Interviewer: The target is a WYL domain-containing protein from unclassified Candidatus Micrarchaeota.

Its sequence: MLSTRKKVERALAEGVLIDITYESAKRVVTERGVLPECVWEEDGREYCLGFCTLRNAERTFRLDRIKEISH

The starting nanobody, numbered sequentially along the chain: QVQLVESGGGLVQPGGSLRLSCAASGSISSFNIVGWYRQAPGEQRESVASMIRIGIKEYADSVKGRFTISRDNAKNTVALQMNSLKPEDTAVYYCHAARVINNKRYEYWGQGTQVTVSS

Predicted complex (target, then binder):
């Protein structure tokens, strides 16, 4: 099984949306589509910048807050 | 090393317009996100407008409908069209760009250009 990081990287390389279940810092759980722009690591945490279909806007996501991910 | 150089700042009356431009020494298309920040004296630097590579734009609530970010990949420039300027828009405006190389994020800042809105 691919890790969350690898699934996001695959979607980035293929230019496709992923569906995620995301828990925000405020413990609010939502489902949204994300079109990845880039993925990086900073201070031991992994991040993805992408277009978010729920917000219809760009957002940065922490990968460790992604509870479920599907293509 | 990437250099960003702003131009187009100045003094303008309330209700007026200015167009800021930011020239990049490298290919602007290589950046995951480009944008503009501003800082007034005694204030924290705040995001004004940004654009990711595919063209999705974001704006601070205080400037929506008045400011427009754009970029020209052929000229390696990022622009901020500022209309209906208000005294509270007075600040130093900074060009900003960021990109990921080898799993690390790098940020670049211009020197800033002063915008003053006063009668």
């Amino acid at each position: 099984m691919l890790s969350t990081r690898k699934k996001v990287e695959r979607a980035l390389a293929e230019g496709v949306l992923i569906d995620i279940t995301y828990e925000s810092a405020k413990r609010v759980v939502t489902e949204r589509g994300v079109l990845p722009e880039c993925v990086w690591e900073e201070d031991g945490r992994e991040y993805c910048l992408g277009f978010c279909t729920l917000r219809n806007a760009e957002r940065t996501f922490r990968l460790d807050r992604i509870k479920e991910i599907s293509h | 090393q990437v250099q960003l150089v702003e131009s187009g700042g100045g003094l303008v009356q309330p209700g007026g317009s200015l167009r800021l431009s930011c020239a990049a020494s490298g290919s602007i298309s290589s950046f995951n996100i480009v944008g503009w920040y501003r800082q007034a004296p005694g204030e924290q630097r705040e995001s004004v407008a940004s654009m990711i590579r595919i063209g999705i734009k974001e704006y601070a609530d205080s400037v929506k409908g008045r400011f427009t970010i754009s970029r020209d990949n052929a000229k390696n420039t990022v622009a901020l069209q500022m209309n209906s300027l208000k005294p509270e828009d007075t600040a130093v405006y900074y060009c900003h760009a960021a990109r990921v190389i080898n799993n690390k994020r790098y940020e670049y800042w211009g020197q800033g250009t002063q915008v003053t809105v006063s009668s």

Designer: All structures and binding outcomes here are computed predictions, with no measured affinities behind them.

Interviewer: The first mutant combines V100I, N103H and R105W in CDR3. What do the original residues touch?

Designer: V100 rests against target C38 and W40, and R105 against W40. N103 also meets W40 and hydrogen-bonds to target R5 and E41, including E41's backbone. Predicted affinity falls sharply from the starting design. No reliable complex emerges, so disruption of N103's bonds is only one possible cause.

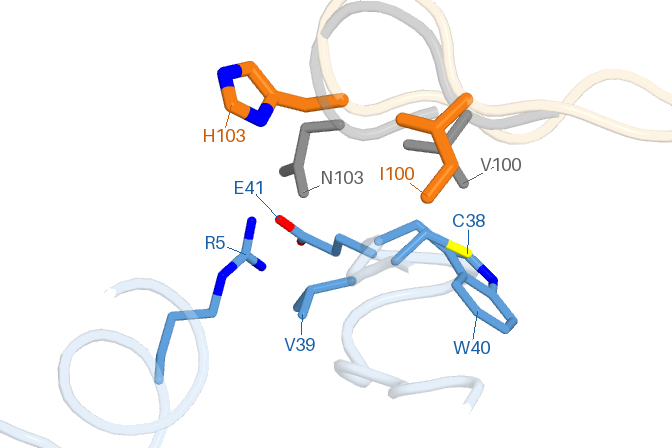
N103H and V100I overlaid on the earlier pose near target R5, C38, W40 and E41, with old side chains gray, new ones orange and target residues blue. Throughout, dashed lines are the polar contacts of just the one model drawn; a bond that most other predictions lack is treated as absent in the text.

Interviewer: What about E58F with N103G?

Designer: The binder's E58, in CDR2, lies against target A57 and the target's own E58, while N103 makes those CDR3 hydrogen bonds. This mutant comes out far behind in the prediction. Its placement is uncertain; glycine cannot make side-chain bonds, but the bulky phenylalanine could also contribute.

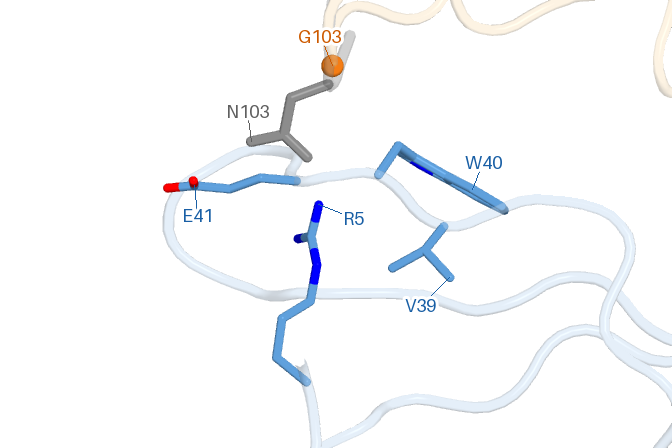
N103G overlaid on the earlier pose beside target R5, W40 and E41.

Interviewer: And I33L with I56F?

Designer: I33, in CDR1, contacts target L49 and E58, and I56, in CDR2, contacts target F51. Predicted affinity is about level, so the starting design remains the running best. L33 only grazes its partners, F56 keeps the F51 contact, and binder I52 picks up target E37. Small gains and losses may cancel.

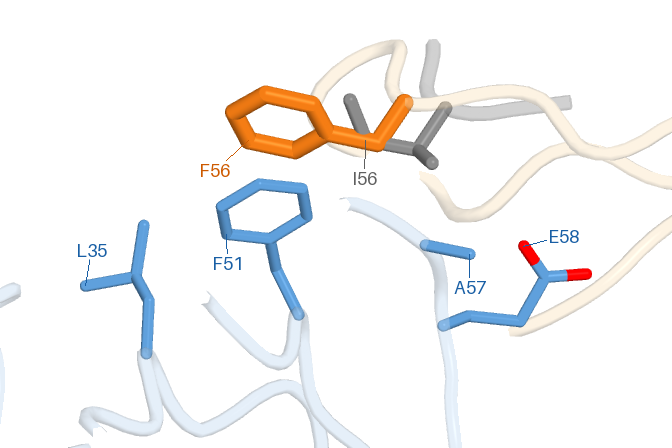
I56F near target L35 and F51.

Interviewer: How do S50D and E58S fare together?

Designer: In CDR2, S50 hydrogen-bonds to target E58, and binder E58 sits against target A57 and E58. The modelled interface improves, making this the running best. S58 keeps the A57 contact and hydrogen-bonds to target E58, whereas D50 brings a negative charge close to it. I infer that replacing the binder's glutamate outweighs an awkward aspartate.

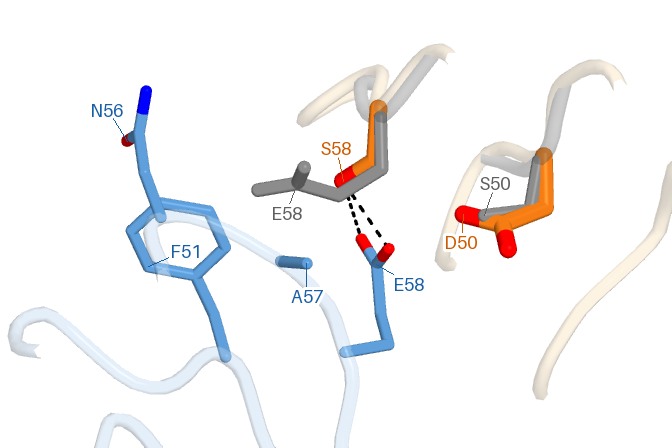
E58S and S50D near target A57 and E58, with the old binder overlaid on the new pose.

Interviewer: From there, what do I52V and R53S do?

Designer: Both are in CDR2. I52 contacts target E37 and E58; R53, originally salt-bridged to E37, now just brushes it. The pair is predicted to weaken binding. V52 keeps both partners and S53 hydrogen-bonds to E37, so the contacts offer no clear explanation. Losing a positive charge near an acidic surface might matter.

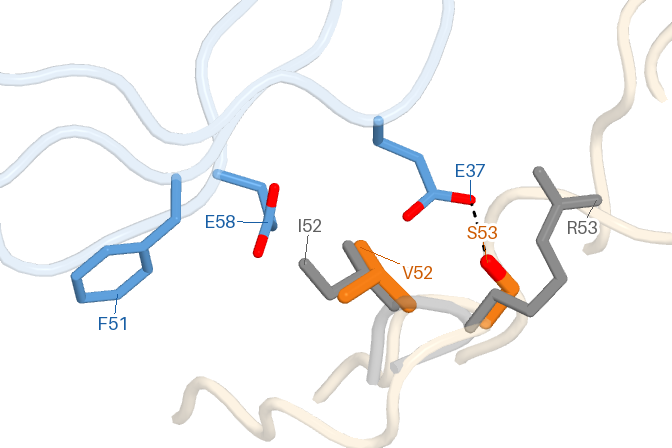
I52V and R53S beside target E37, F51 and E58.

Interviewer: Suppose the substitutions are N32W, D50H and I52L?

Designer: N32, in CDR1, hydrogen-bonds to target E37 and touches C38. D50 is near target E58, and I52 lies against E37 and E58. The modelled interface deteriorates severely, leaving no trustworthy arrangement. Tryptophan may be too large for N32's site, though the three effects cannot be separated.

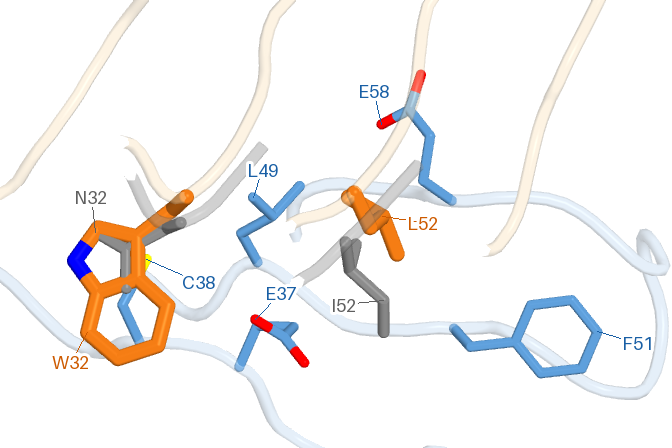
N32W and I52L among target E37, C38, L49 and E58.

Interviewer: What happens with I52L, I54S and I56L, all in CDR2?

Designer: I52 touches target E37 and E58, I54 skims L35, and I56 meets F51. Predicted affinity rises, and all three carry forward in the running best. L52 contacts target L49, F51 and E58, L56 retains F51, and S54 lightly touches E37. Binder S58 also gains a hydrogen bond to target E58's backbone. The leucines plausibly fit the hydrophobic patch better, although no substitution earns individual credit.

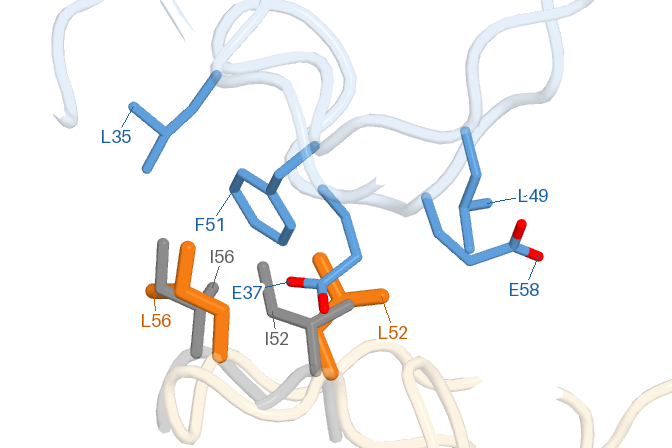
I52L and I56L around target L49, F51 and E58.

Interviewer: How about N32E and D50Q?

Designer: N32 has its hydrogen bond to target E37 and contact with C38, while D50 presses against target E58. These are predicted to diminish binding greatly. E32 keeps both neighbors but loses the bond, and Q50 still touches E58, while binder S58 loses its bond to the target backbone. Placing another acid beside E37 is probably costly.

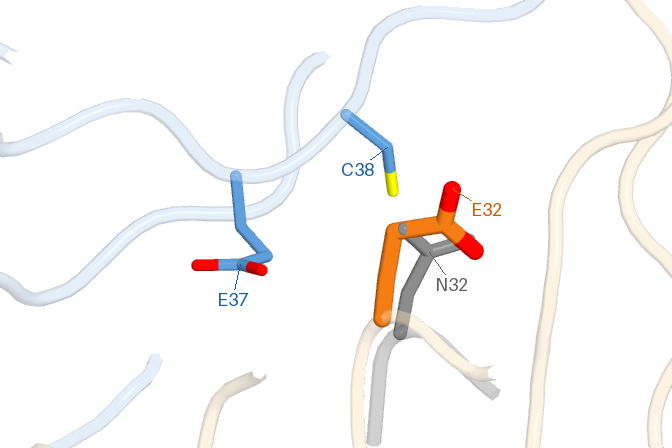
N32E beside target E37 and C38.

Interviewer: And L56E paired with V100I?

Designer: L56 covers target F51, and V100 sits against C38 and W40. The pair comes out far behind in the prediction, without a dependable binding geometry. Glutamate seems a poor partner for an aromatic ring, and isoleucine might fit less well at 100.

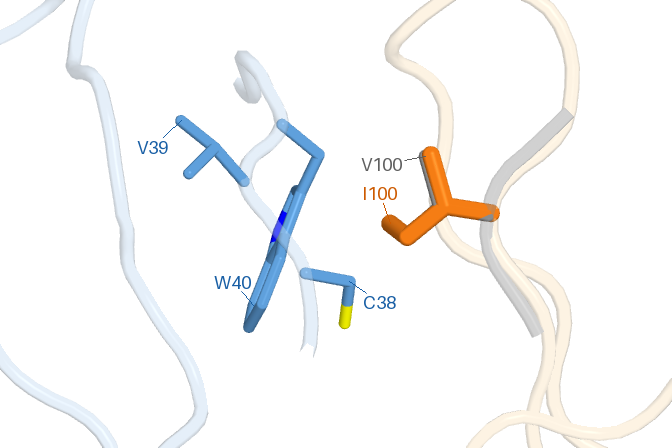
V100I overlaid on the earlier pose near target C38 and W40.

Interviewer: What follows from I33L with S58F?

Designer: I33 contacts target L49 and E58; S58 touches A57 and bonds to target E58's backbone. Predicted affinity falls. L33 retains only L49. F58 reaches target F51, A57 and E58 but loses the hydrogen bond, and binder L52 loses L49 and F51. The ring apparently gains contacts at its neighbor's expense.

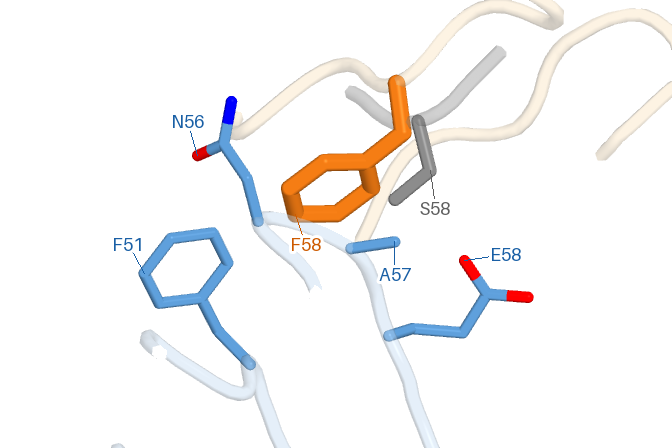
S58F near target F51, A57 and E58.

Interviewer: What does R105F do alone?

Designer: R105 lies against target W40. The modelled interface is about as good as before, and the running best stays. F105 keeps that contact, suggesting that the charge is dispensable. Elsewhere, binder L52 loses target L49 and S58 loses its backbone bond, perhaps offsetting any benefit from the ring.

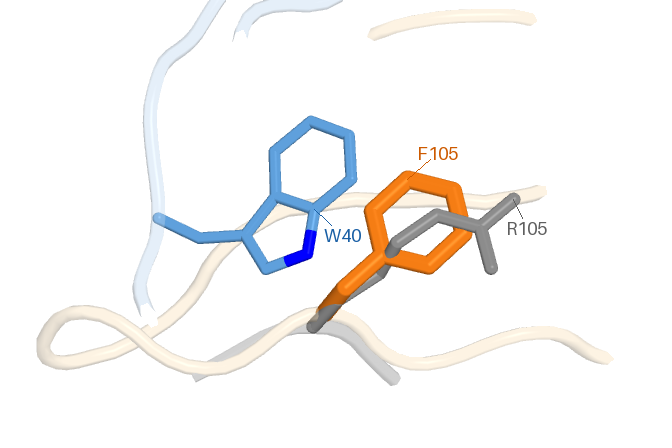
R105F beside target W40.

Interviewer: How do N32W and V100Y compare?

Designer: N32 bonds to target E37, and shares C38 with V100, which also touches W40. The mutant is predicted to weaken binding drastically. It has no credible docked position; two large rings around C38 may be more than the site can hold.

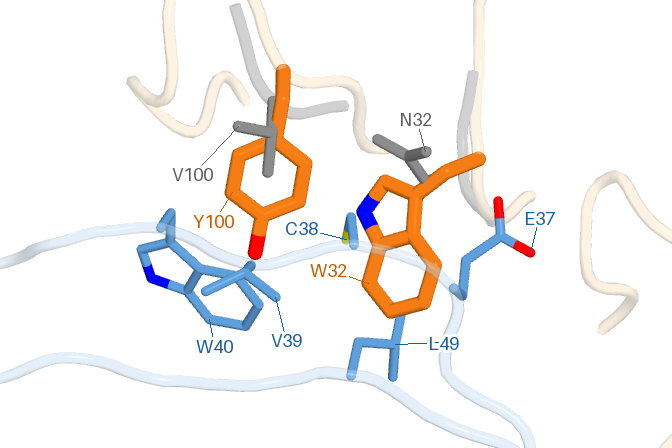
N32W and V100Y overlaid on the earlier pose near target E37, C38 and W40.

Interviewer: And V100F with R105N?

Designer: Both original residues contact target W40, and V100 adds C38. Predicted affinity drops steeply, and the complex is too uncertain to read. Phenylalanine may crowd position 100, while asparagine may be too short to cover W40.

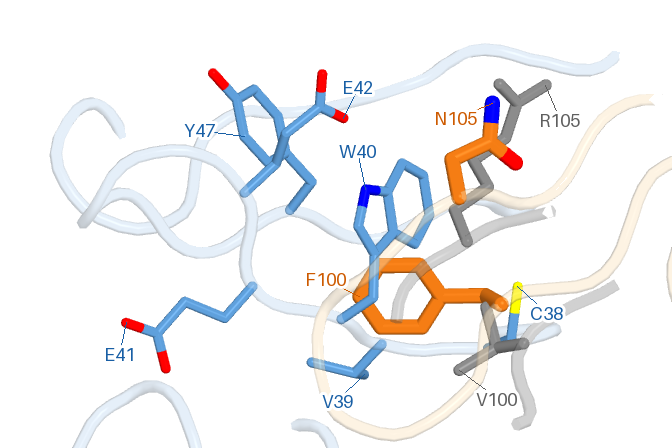
V100F and R105N overlaid on the earlier pose around target C38 and W40.

Interviewer: What about S58I, V100W and K104Y?

Designer: S58 touches target A57 and bonds to E58's backbone, V100 meets C38 and W40, and K104, in CDR3, grazes W40 and E41. The modelled interface deteriorates badly, with no convincing pose. Isoleucine lacks serine's hydroxyl and tryptophan adds considerable bulk, so either could be responsible, as could the tyrosine.

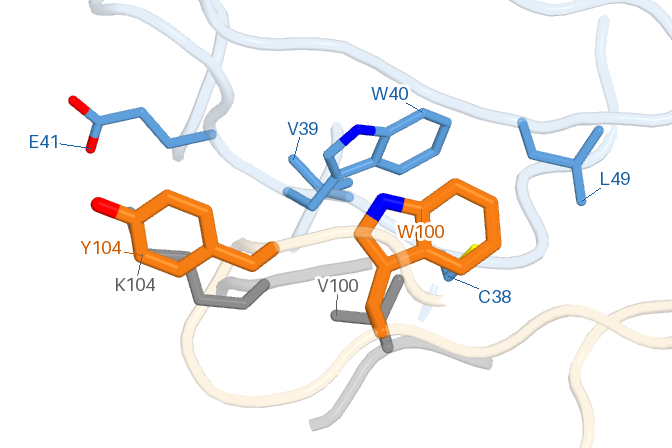
V100W and K104Y overlaid on the earlier pose near target C38, W40 and E41.

Interviewer: Where do L52N and N103G land?

Designer: L52 contacts target L49, F51 and E58, while N103 touches W40 and bonds to R5 and E41. They come out behind in the prediction. N52 hydrogen-bonds to target E58 but gives up L49 and F51, and G103 keeps only the backbone-to-backbone bond with E41. Those losses probably outweigh both the new bond and the easing of binder D50's charge clash.

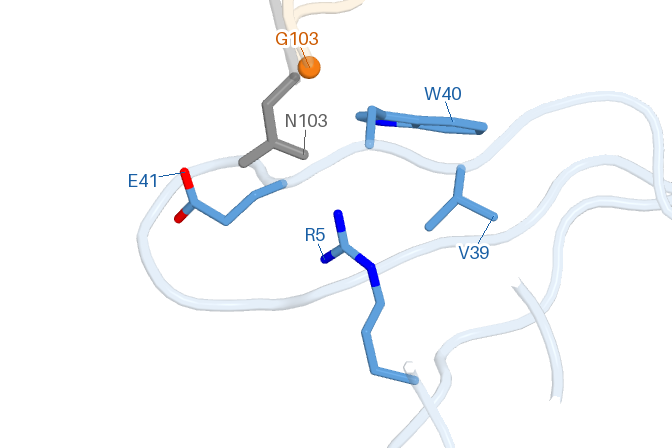
N103G beside target R5, W40 and E41.

Interviewer: And the combination of S58I, V100T and K104R?

Designer: Again, S58 engages target A57 and E58, V100 rests on C38 and W40, and K104 skims W40 and E41. This is predicted to diminish binding sharply, and no pose can be trusted. Threonine is about valine's size, so bulk at 100 cannot explain everything. Its polarity, or losing serine at 58, may matter.

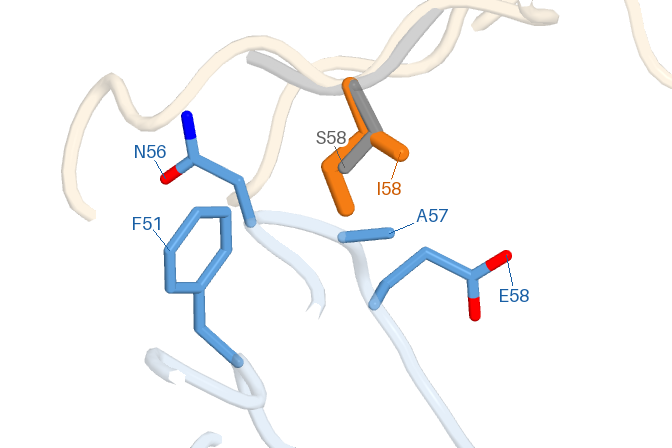
S58I overlaid on the earlier pose near target A57 and E58.

Interviewer: What does D50S do by itself?

Designer: D50 holds its negative charge against target E58. Restoring serine is predicted to strengthen binding, and this becomes the running best. S50 hydrogen-bonds to E58, presumably replacing repulsion with attraction. That suggests the earlier gain with S50D and E58S came despite the aspartate.

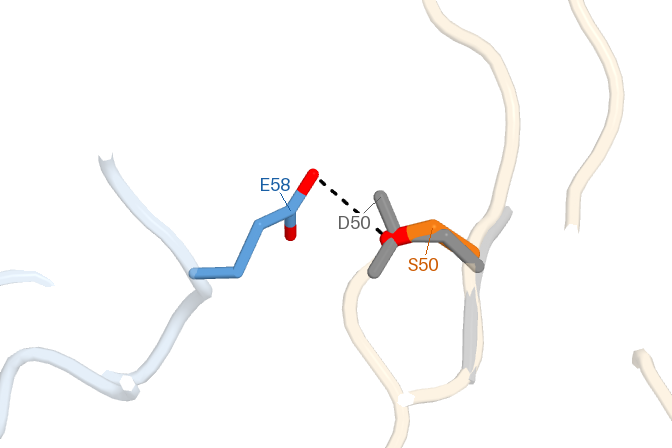
D50S beside target E58.

Interviewer: And S54T?

Designer: S54 makes only glancing contact with target E37. Predicted affinity is essentially unchanged, so serine stays. T54 touches E37 just as lightly, and its extra methyl group seems to matter little at this edge.

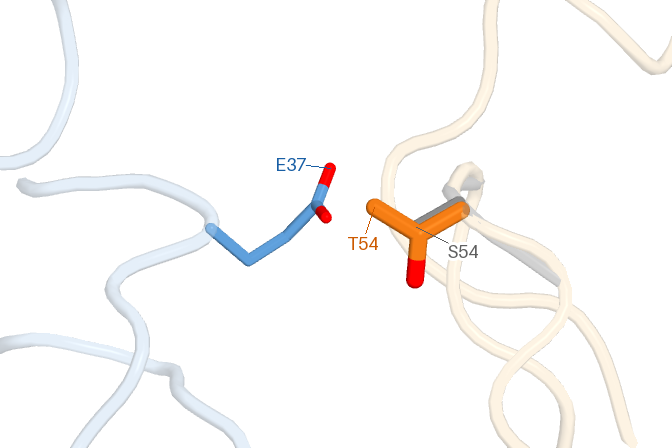
S54T near target E37.

Interviewer: Which design is best overall?

Designer: The one carrying I52L, I54S, I56L and E58S, with serine restored at 50. It comes out far ahead of the start in the prediction, with a confidently modelled interface.

Its sequence: QVQLVESGGGLVQPGGSLRLSCAASGSISSFNIVGWYRQAPGEQRESVASMLRSGLKSYADSVKGRFTISRDNAKNTVALQMNSLKPEDTAVYYCHAARVINNKRYEYWGQGTQVTVSS

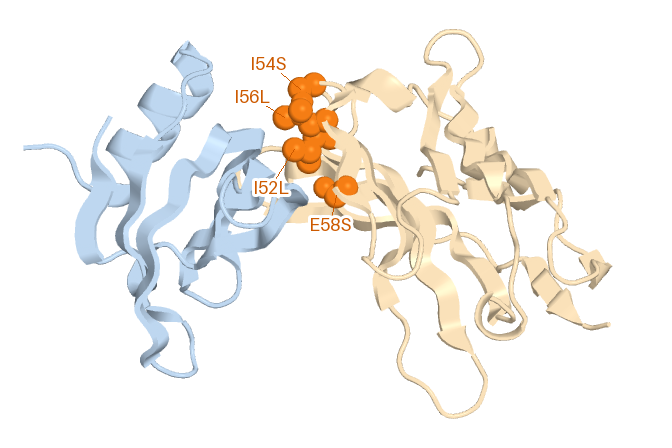
The final complex, with the target pale blue, the binder pale orange and side chains that differ from the start as orange spheres.

Interviewer: What does this target want from a binder?

Designer: The predictions favor small, neutral hydrogen-bonding residues around target E58: serines at binder positions 50 and 58. They favor aliphatic side chains over target L49 and F51, supplied by I33, L52 and L56. Target E37 is served by N32's hydrogen bond and R53's salt bridge.

In CDR3, they favor keeping V100 against target C38 and W40, and N103 bonded to R5 and E41. Every mutant altering either fares worse, though always with other substitutions present. Position 105 accepts arginine or phenylalanine against W40, and 54 accepts serine or threonine.

The clearest thing to avoid is an acid at 50, facing target E58. With less certainty, the predictions also disfavor acids at 32, 56 and 58, large rings at 32, 58 and 100, and trading L52's hydrophobic contacts for a hydrogen bond.